Target, an OB domain-containing protein or possibly one domain of it: MQERQVAHKMDIKTANMGKYVQIDRTSEEDKYTPNYVEMEDGTQISRVRILATVLDKYVSEDGNYASLTLDDTTDTIRCKIFKELDIIETIEKGDLVDLIGKIKEYNGERYIQPEIMVRIENPNFEVLRVLELKKMA

Starting design, an 83-residue minibinder: DIEAFRELLKNNPGNTPEFLRALLEFMIEQGLPPRIIFRVLARRYRQNPSEEIADMLAQIEKEMKKEGEDDAILIMLKVFKIQ

Modelled complex:
């Protein structure tokens, strides 16, 4: 993975805000420029870090697609996985997950394409993240 | 306050009733919304059921119903398999 931008910690409500900007990749200069969400204050965000509960896990019959519905009490967002489903193999409904991924939008649906996903066993991290986000606001 | 939370955890690493009460008081004092408090407690109940946590869940559920959050309660109870 080519690292160009730090993952922004945020709640799902914030991840659903802003205007999604699709980069036109017809030029060599834009070939590696990530798509992003532009927030109201002008901040551009391509990668996010989200701590959330899994409300639902769907795996297609052929095993080439999966989605998780994520909820952190502020909103919901889907996490979509194409082909390499190992990243969610041990993730089940009800789990607390900390994930890093790219913000995407297709046909009006904002979603996350995960790059890293970790199941969190210690429930104290849930409180800690809320406090961290309040400090950042 | 993050540092206050870390100190709370340092002094109360277990799941004793004293810790659980201190945790609940801390979350309320920090102004966490009831639905966040409920989710934190529900997850703990799923991991380590106890009457102390069940009583706390009932307390917070009452607050959530006053706020019209009945759907959020049902979703969390279903997801965490709490009856």
């Amino acid at each position: 993975m080519q690292e160009r931008q730090v993952a922004h910690k945020m709640d799902i409500k914030t991840a659903n805000m802003g205007k999604y900007v699709q980069i036109d990749r017809t030029s060599e200069e834009d070939k590696y420029t990530p798509n992003y969400v532009e927030m109201e204050d002008g901040t551009q965000i391509s990668r996010v870090r989200i701590l959330a509960t899994v409300l639902d896990k769907y795996v297609s019959e052929d095993g080439n697609y999966a989605s998780l519905t994520l909820d952190d009490t502020t909103d919901t967002i889907r996490c979509k996985i194409f082909k390499e489903l190992d990243i969610i193999e041990t993730i089940e409904k009800g789990d607390l997950v900390d994930l890093i991924g790219k913000i995407k939008e297709y046909n009006g649906e904002r979603y996350i394409q995960p790059e890293i996903m970790v199941r969190i066993e210690n429930p104290n991290f849930e409180v800690l993240r809320v406090l961290e986000l309040k400090k950042m606001a | 306050d993050i540092e206050a939370f870390r100190e709370l955890l340092k002094n109360n690493p277990g799941n004793t009733p004293e810790f659980l009460r201190a945790l609940l008081e801390f979350m309320i004092e920090q102004g966490l919304p009831p639905r966040i408090i409920f989710r934190v407690l529900a997850r703990r109940y799923r991991q380590n059921p106890s009457e102390e946590i069940a009583d706390m869940l009932a307390q917070i559920e009452k607050e959530m119903k006053k706020e019209g959050e009945d759907d959020a309660i049902l979703i969390m109870l279903k997801v965490f398999k709490i009856q």

The site has two parts. One is a target helix running from P123 to K135, with hydrophobic V127, L128, V130 and L131 alongside polar N124 and acidic E126. The other is a neighboring patch of strands and loops that includes T53, L55, T73, K93, G94 and L96. The starting binder meets the target helix with its helices 1 and 2, reaches the patch with helix 5, and touches both with helix 3. All the structures and binding effects described here are computed, and none has been measured. Each step makes substitutions in the incumbent, the best design so far, and is compared with it.

The first step makes two substitutions in the binder's helix 3, I to L at position 36 and R to L at position 43, and gives a poorer predicted binder. L36 still lies against target T73 and V130, and adds E126. The larger change is at 43, where arginine hydrogen-bonds to target T53 and the G94 backbone, forms a salt bridge with E126 and rests against L96 and P123. Leucine keeps only the last two contacts. The missing polar bonds are a likely cost, though the substitutions are not tested separately. The starting design remains the incumbent.

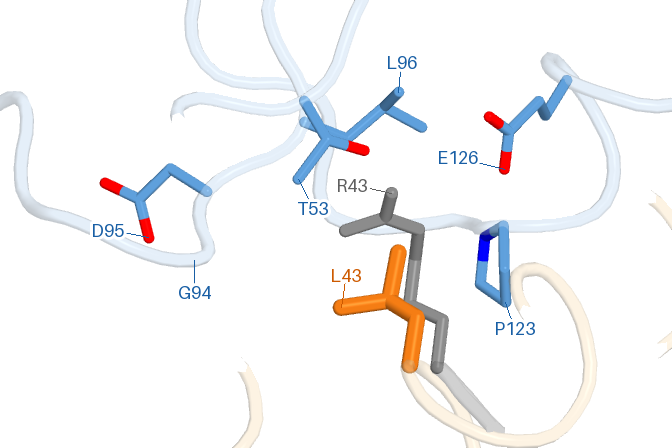
R to L at position 43, with the old side chain in gray, the new one in orange and target residues, including T53, G94 and E126, in blue. These views use one predicted model apiece and draw its polar contacts as dashes; a bond that most other predictions lack is treated as absent in the text.

Next come L to V at position 32 and R to Q at position 39, which together are predicted to diminish binding. In the binder's loop, V32 touches target V130 as leucine did. On helix 3, Q39 stays against target T73 but trades a hydrogen bond to the D71 backbone for one to E126. Farther off, binder V79 loses target L55 and binder F80 loses target T53, suggesting a looser fit for helix 5. Neither substitution is kept.

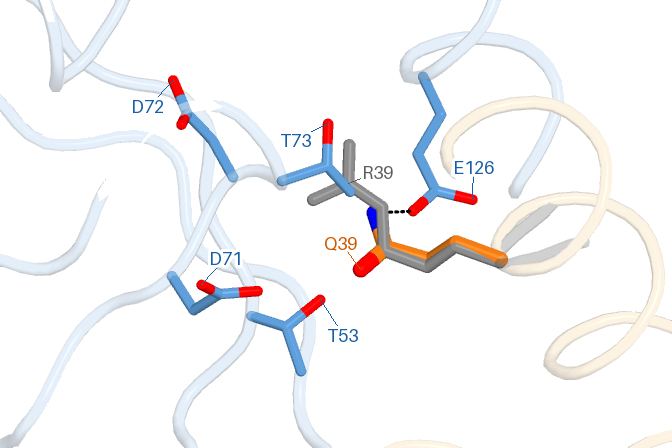
R to Q at position 39, with target residues including D71, T73 and E126.

With R to Q at position 6 and R to P at position 35, predicted binding is about the same. R6, on the binder's helix 1, only grazes target L128, and glutamine makes no lasting contact. P35, on helix 3, still touches target T73 but cannot donate arginine's hydrogen bond to its backbone. Binder R43 also loses its salt bridge with target E126, so neither bond looks essential. The incumbent stays.

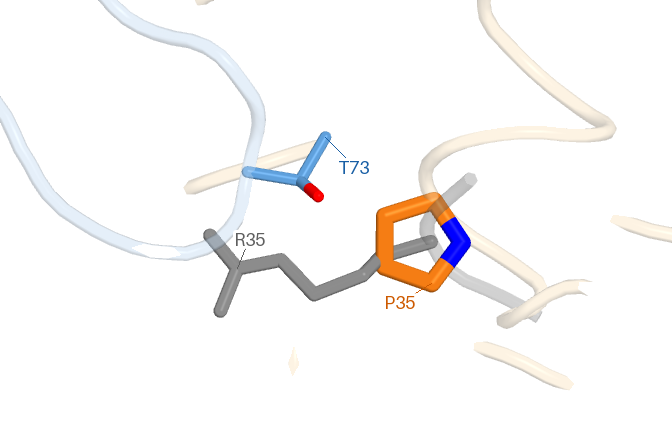
R to P at position 35, beside target T73.

Changing R to A at position 35 and K to R at position 78 leaves the prediction essentially level. Even alanine maintains contact with target T73, which suggests that position 35 asks little of its side chain. On the binder's helix 5, K78 sits near the like charge of target K93, while R78 has no persistent target contact. Ending that close approach brings no net gain here, and the pair is set aside.

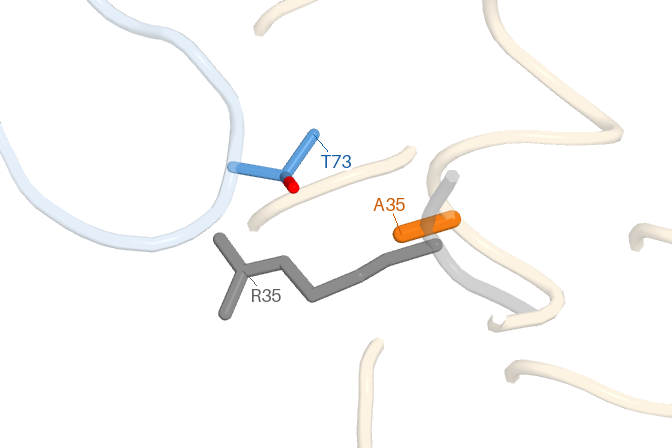
R to A at position 35, beside target T73.

The following step, R to K at position 6 and R to G at position 43, yields a far poorer predicted binder. Position 6 has only a faint touch on target L128 to lose. Glycine at 43, however, gives up everything arginine does at target T53, G94, L96, P123 and E126, and its flexibility tends to weaken helices. That makes it the likelier cause, and the incumbent holds.

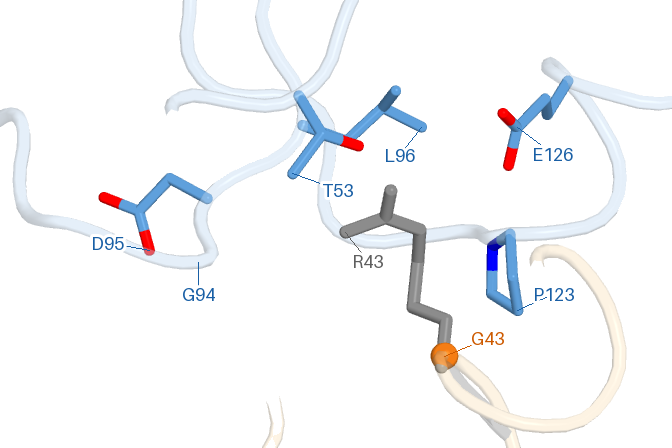
R to G at position 43, with target residues including T53, G94, L96, P123 and E126.

R to H at position 35 and R to K at position 43 are predicted to diminish binding sharply. The binder cannot be placed reliably on the target, so there are no new contacts to read. Position 35 has already tolerated proline and alanine, which points suspicion at 43. Lysine retains the charge, but lacks the broad guanidinium group that lets arginine bond to several partners at once. Both substitutions are dropped.

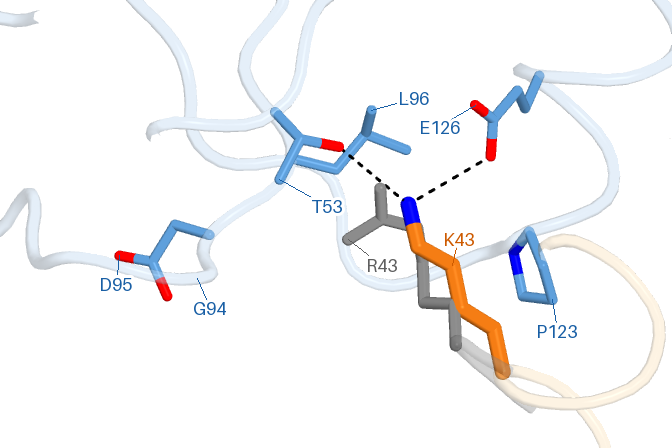
R to K at position 43, with target residues including T53, G94 and E126.

Combining R to K at position 35 with R to F at position 44 produces a better predicted binder. K35 touches target T73 without the backbone hydrogen bond. F44, on helix 3, gives up arginine's hydrogen bond to target N124 and stays against P123. Aromatic rings often sit well on proline, which may explain the gain, although neither substitution is isolated. Elsewhere, binder M27 reaches target V127, binder K78 is no longer close to target K93, and R43 loses its salt bridge. This design becomes the incumbent.

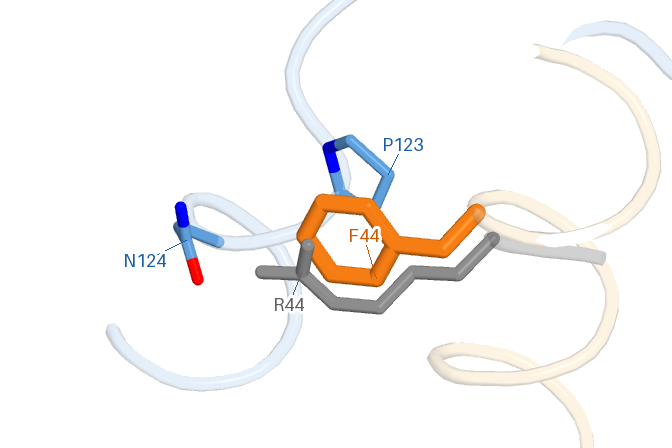
R to F at position 44, beside target P123 and N124.

On that background, R to S at position 43 and F to Q at position 44 make a much poorer predicted binder. Serine touches target P123 but no longer reaches T53, G94 or L96. Q44 also touches P123 and restores a hydrogen bond to N124, without rescuing the design. Every replacement of binder R43 so far has come with a predicted loss, consistent with a need for both its length and its bonding tip. R43 and F44 stay.

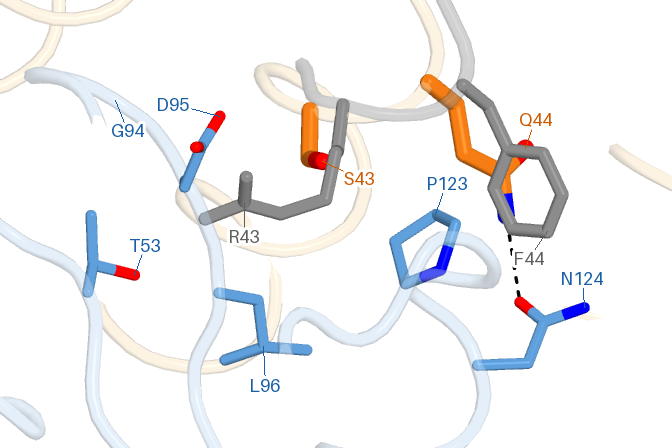
R to S at position 43 and F to Q at position 44, with target residues including T53, G94, P123 and N124.

A large drop in predicted binding follows V to M at position 40 and R to L at position 46, both on the binder's helix 3. Valine nestles against target E126 and V127, whereas the longer methionine keeps V127, leaves E126 and extends to P123 and N124. Leucine at 46 loses a light touch on target K93 and G94. Methionine may be too bulky for this spot, but the contacts do not clearly explain so large a fall. The incumbent is unchanged.

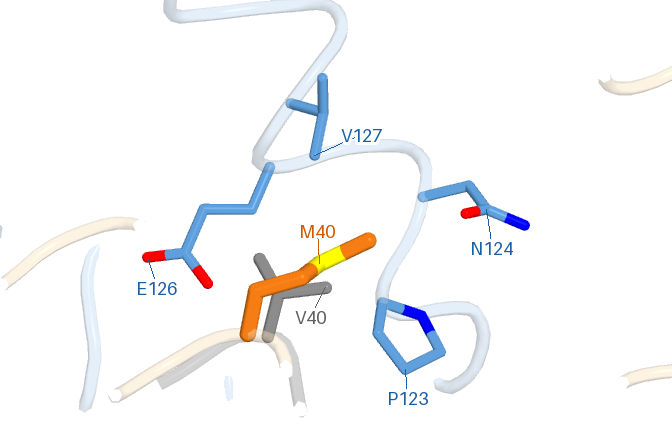
V to M at position 40, with target P123, N124, E126 and V127.

L to E at position 32 with R to Y at position 46 is also predicted to diminish binding greatly, and no dependable bound arrangement emerges. Binder L32 lies against target V130, a hydrophobic neighbor that would suit a charged glutamate badly. Yet both designs that replace the lightly engaged R46 have now fared very poorly, so it may matter more than its contacts suggest. Neither substitution is carried forward.

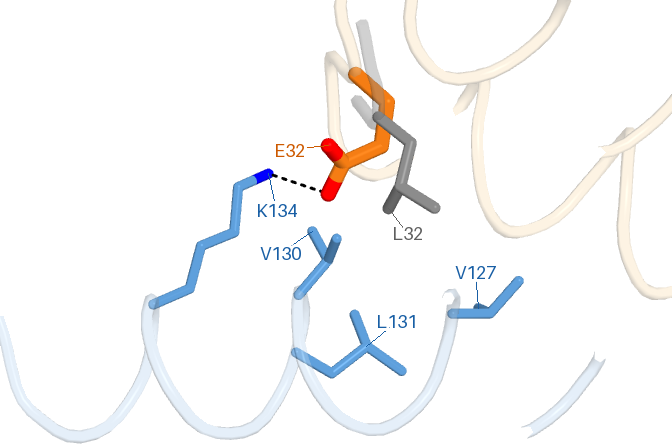
L to E at position 32, with target V127, V130, L131 and K134.

The pairing of R to H at position 39 and F to S at position 80 is a poorer predicted binder. In the incumbent, R39 lies along target D71, D72 and T73, with a salt bridge and a backbone hydrogen bond to D71. Histidine keeps T73 and bonds to E126 instead, while binder K78 picks up a salt bridge to target D71. On helix 5, serine only brushes target K93 and G94, where phenylalanine rested on G94. Either loss could contribute, and the incumbent stands.

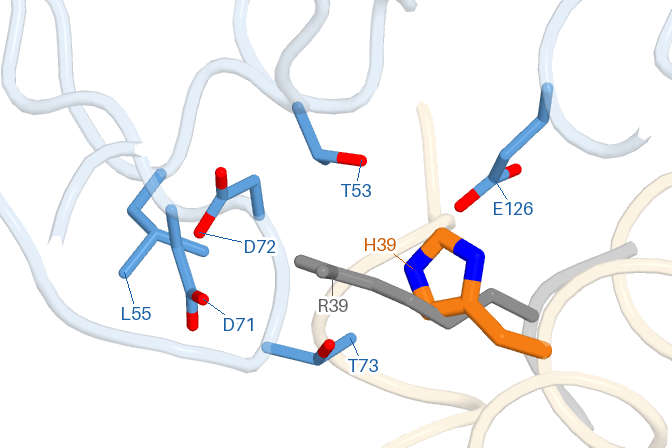
R to H at position 39, with target residues including D71, D72, T73 and E126.

Substituting I to T at position 36 and F to R at position 44 is predicted to diminish binding. Isoleucine spans target T73 and V130; threonine hydrogen-bonds to T73 but loses V130. The returning R44 still touches target P123 and regains its bond to N124, and binder R43 recovers its salt bridge with target E126. These polar bonds apparently do not repay the lost hydrophobic contact, so I36 and F44 are retained.

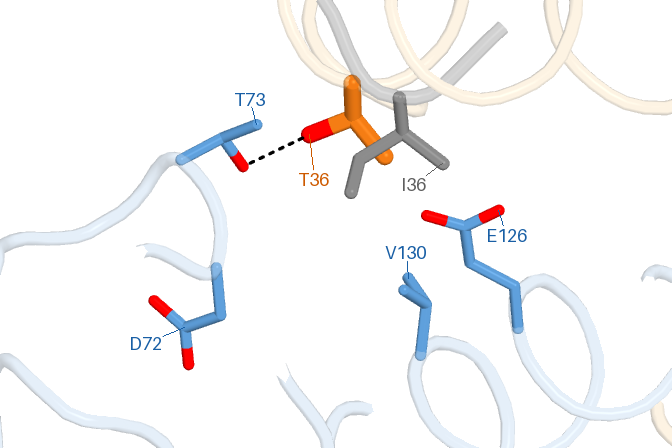
I to T at position 36, with target D72, T73, E126 and V130.

The next step, R to M at position 6 and R to N at position 39, is predicted to boost binding. R6 has no stable target contact in the incumbent, but methionine settles against target L128 and L131, a natural match for a flexible hydrophobic side chain. N39 surrenders the bonds to target D71 and only skims T53, T73 and E126. Helix 1 also engages differently: binder L9 gains target V127, L128 and a backbone hydrogen bond to N124, while binder I2 loses target L131 and E132 and binder F5 loses target N124. The hydrophobic contacts are a plausible source of the gain, though N39 may contribute. Both substitutions enter the new incumbent.

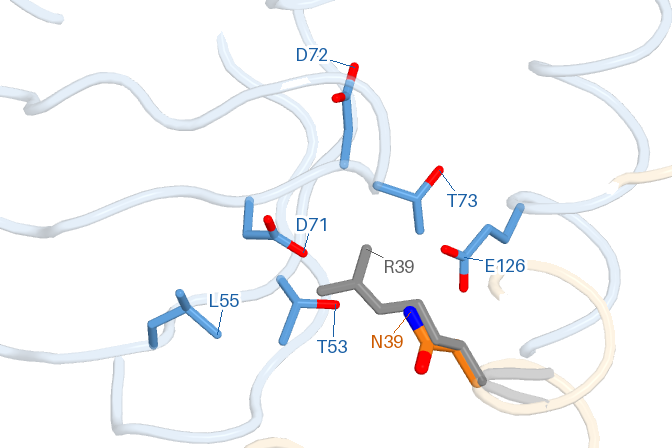
R to N at position 39, with target residues including T53, D71, T73 and E126.

F to L at position 19 and V to Q at position 79 give a far poorer predicted binder. F19, on the binder's helix 2, leans on target N124, and V79, on helix 5, lies against target L55 and K93. Neither replacement holds a contact. Binder M76 also loses target T53 and L55, and binder L9 loses target V127. Support seems to weaken on both parts of the site, and the pair is discarded.

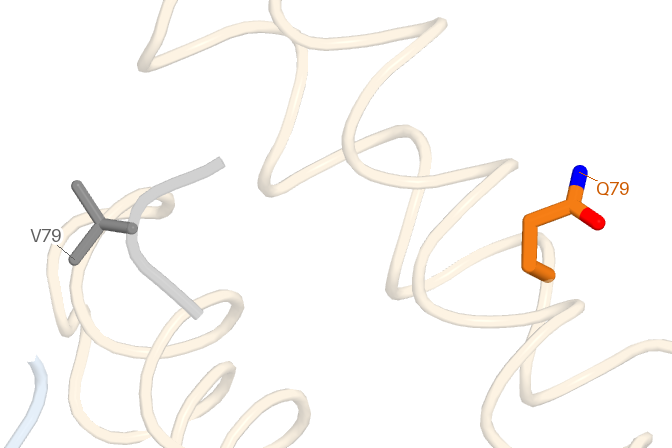
V to Q at position 79, with the old binder overlaid on the new pose and no target residue near enough to be drawn.

Predicted binding hardly moves with K to R at position 10 and L to F at position 32. R10, on helix 1, touches target L128 just as lysine does. F32 keeps leucine's contacts with target V127 and L131 and adds V130. Binder L23 gains target V127, but binder Q30 loses target L131, so the larger ring may simply redistribute the packing. The incumbent keeps its place.

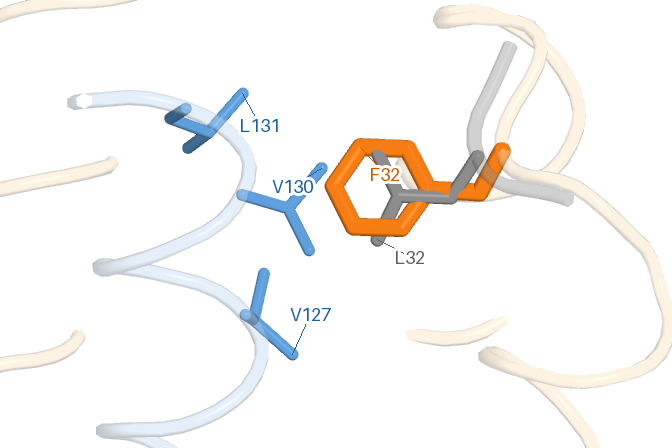
L to F at position 32, with target V127, V130 and L131.

When L to F at position 32 comes instead with F to Y at position 38, the result is a poorer predicted binder. F32 makes the same contacts as in the previous step. Position 38, on helix 3, has no sustained target contact with either ring, though binder M76 loses target T53. The added hydroxyl might disturb the binder's own packing, but the interface offers no clear explanation. Neither substitution is adopted.

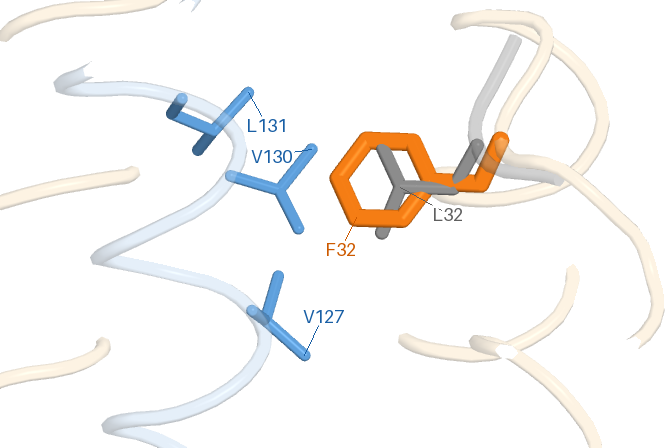
L to F at position 32, with target V127, V130 and L131.

The best design overall carries R to M at position 6, R to K at position 35, R to N at position 39 and R to F at position 44. It is a far better predicted binder than the start, with a confidently modelled interface.

Final design: DIEAFMELLKNNPGNTPEFLRALLEFMIEQGLPPKIIFNVLARFYRQNPSEEIADMLAQIEKEMKKEGEDDAILIMLKVFKIQ

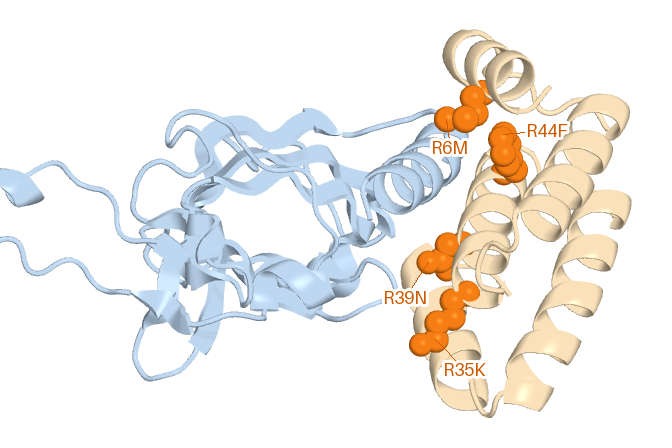
The whole final complex, with the target in pale blue, the binder in pale orange and the side chains that differ from the start as orange spheres.

For this target, the predictions favor hydrophobic cover over the target helix at V127, L128, V130 and L131, supplied by binder M6, L9, F26, M27, L32, I36 and V40. They also favor phenylalanine at binder position 44 against target P123, F19 beside target N124, and nonpolar M76 and V79 against target L55. The clearest polar preference is arginine at binder position 43, which bonds to target T53, the G94 backbone and, in the final design, E126. Position 35 accepts varied side chains, and position 39 can do without its salt bridge.

Because the substitutions come in pairs, the warnings are inferences. The predictions argue against replacing binder R43, even with lysine, and against polar side chains at positions 32, 36, 79 and 80. They also suggest caution about enlarging V40 or altering F19, F38 and R46. Where a hydrophobic side chain already fits this target, they favor keeping it over trading it for a hydrogen bond.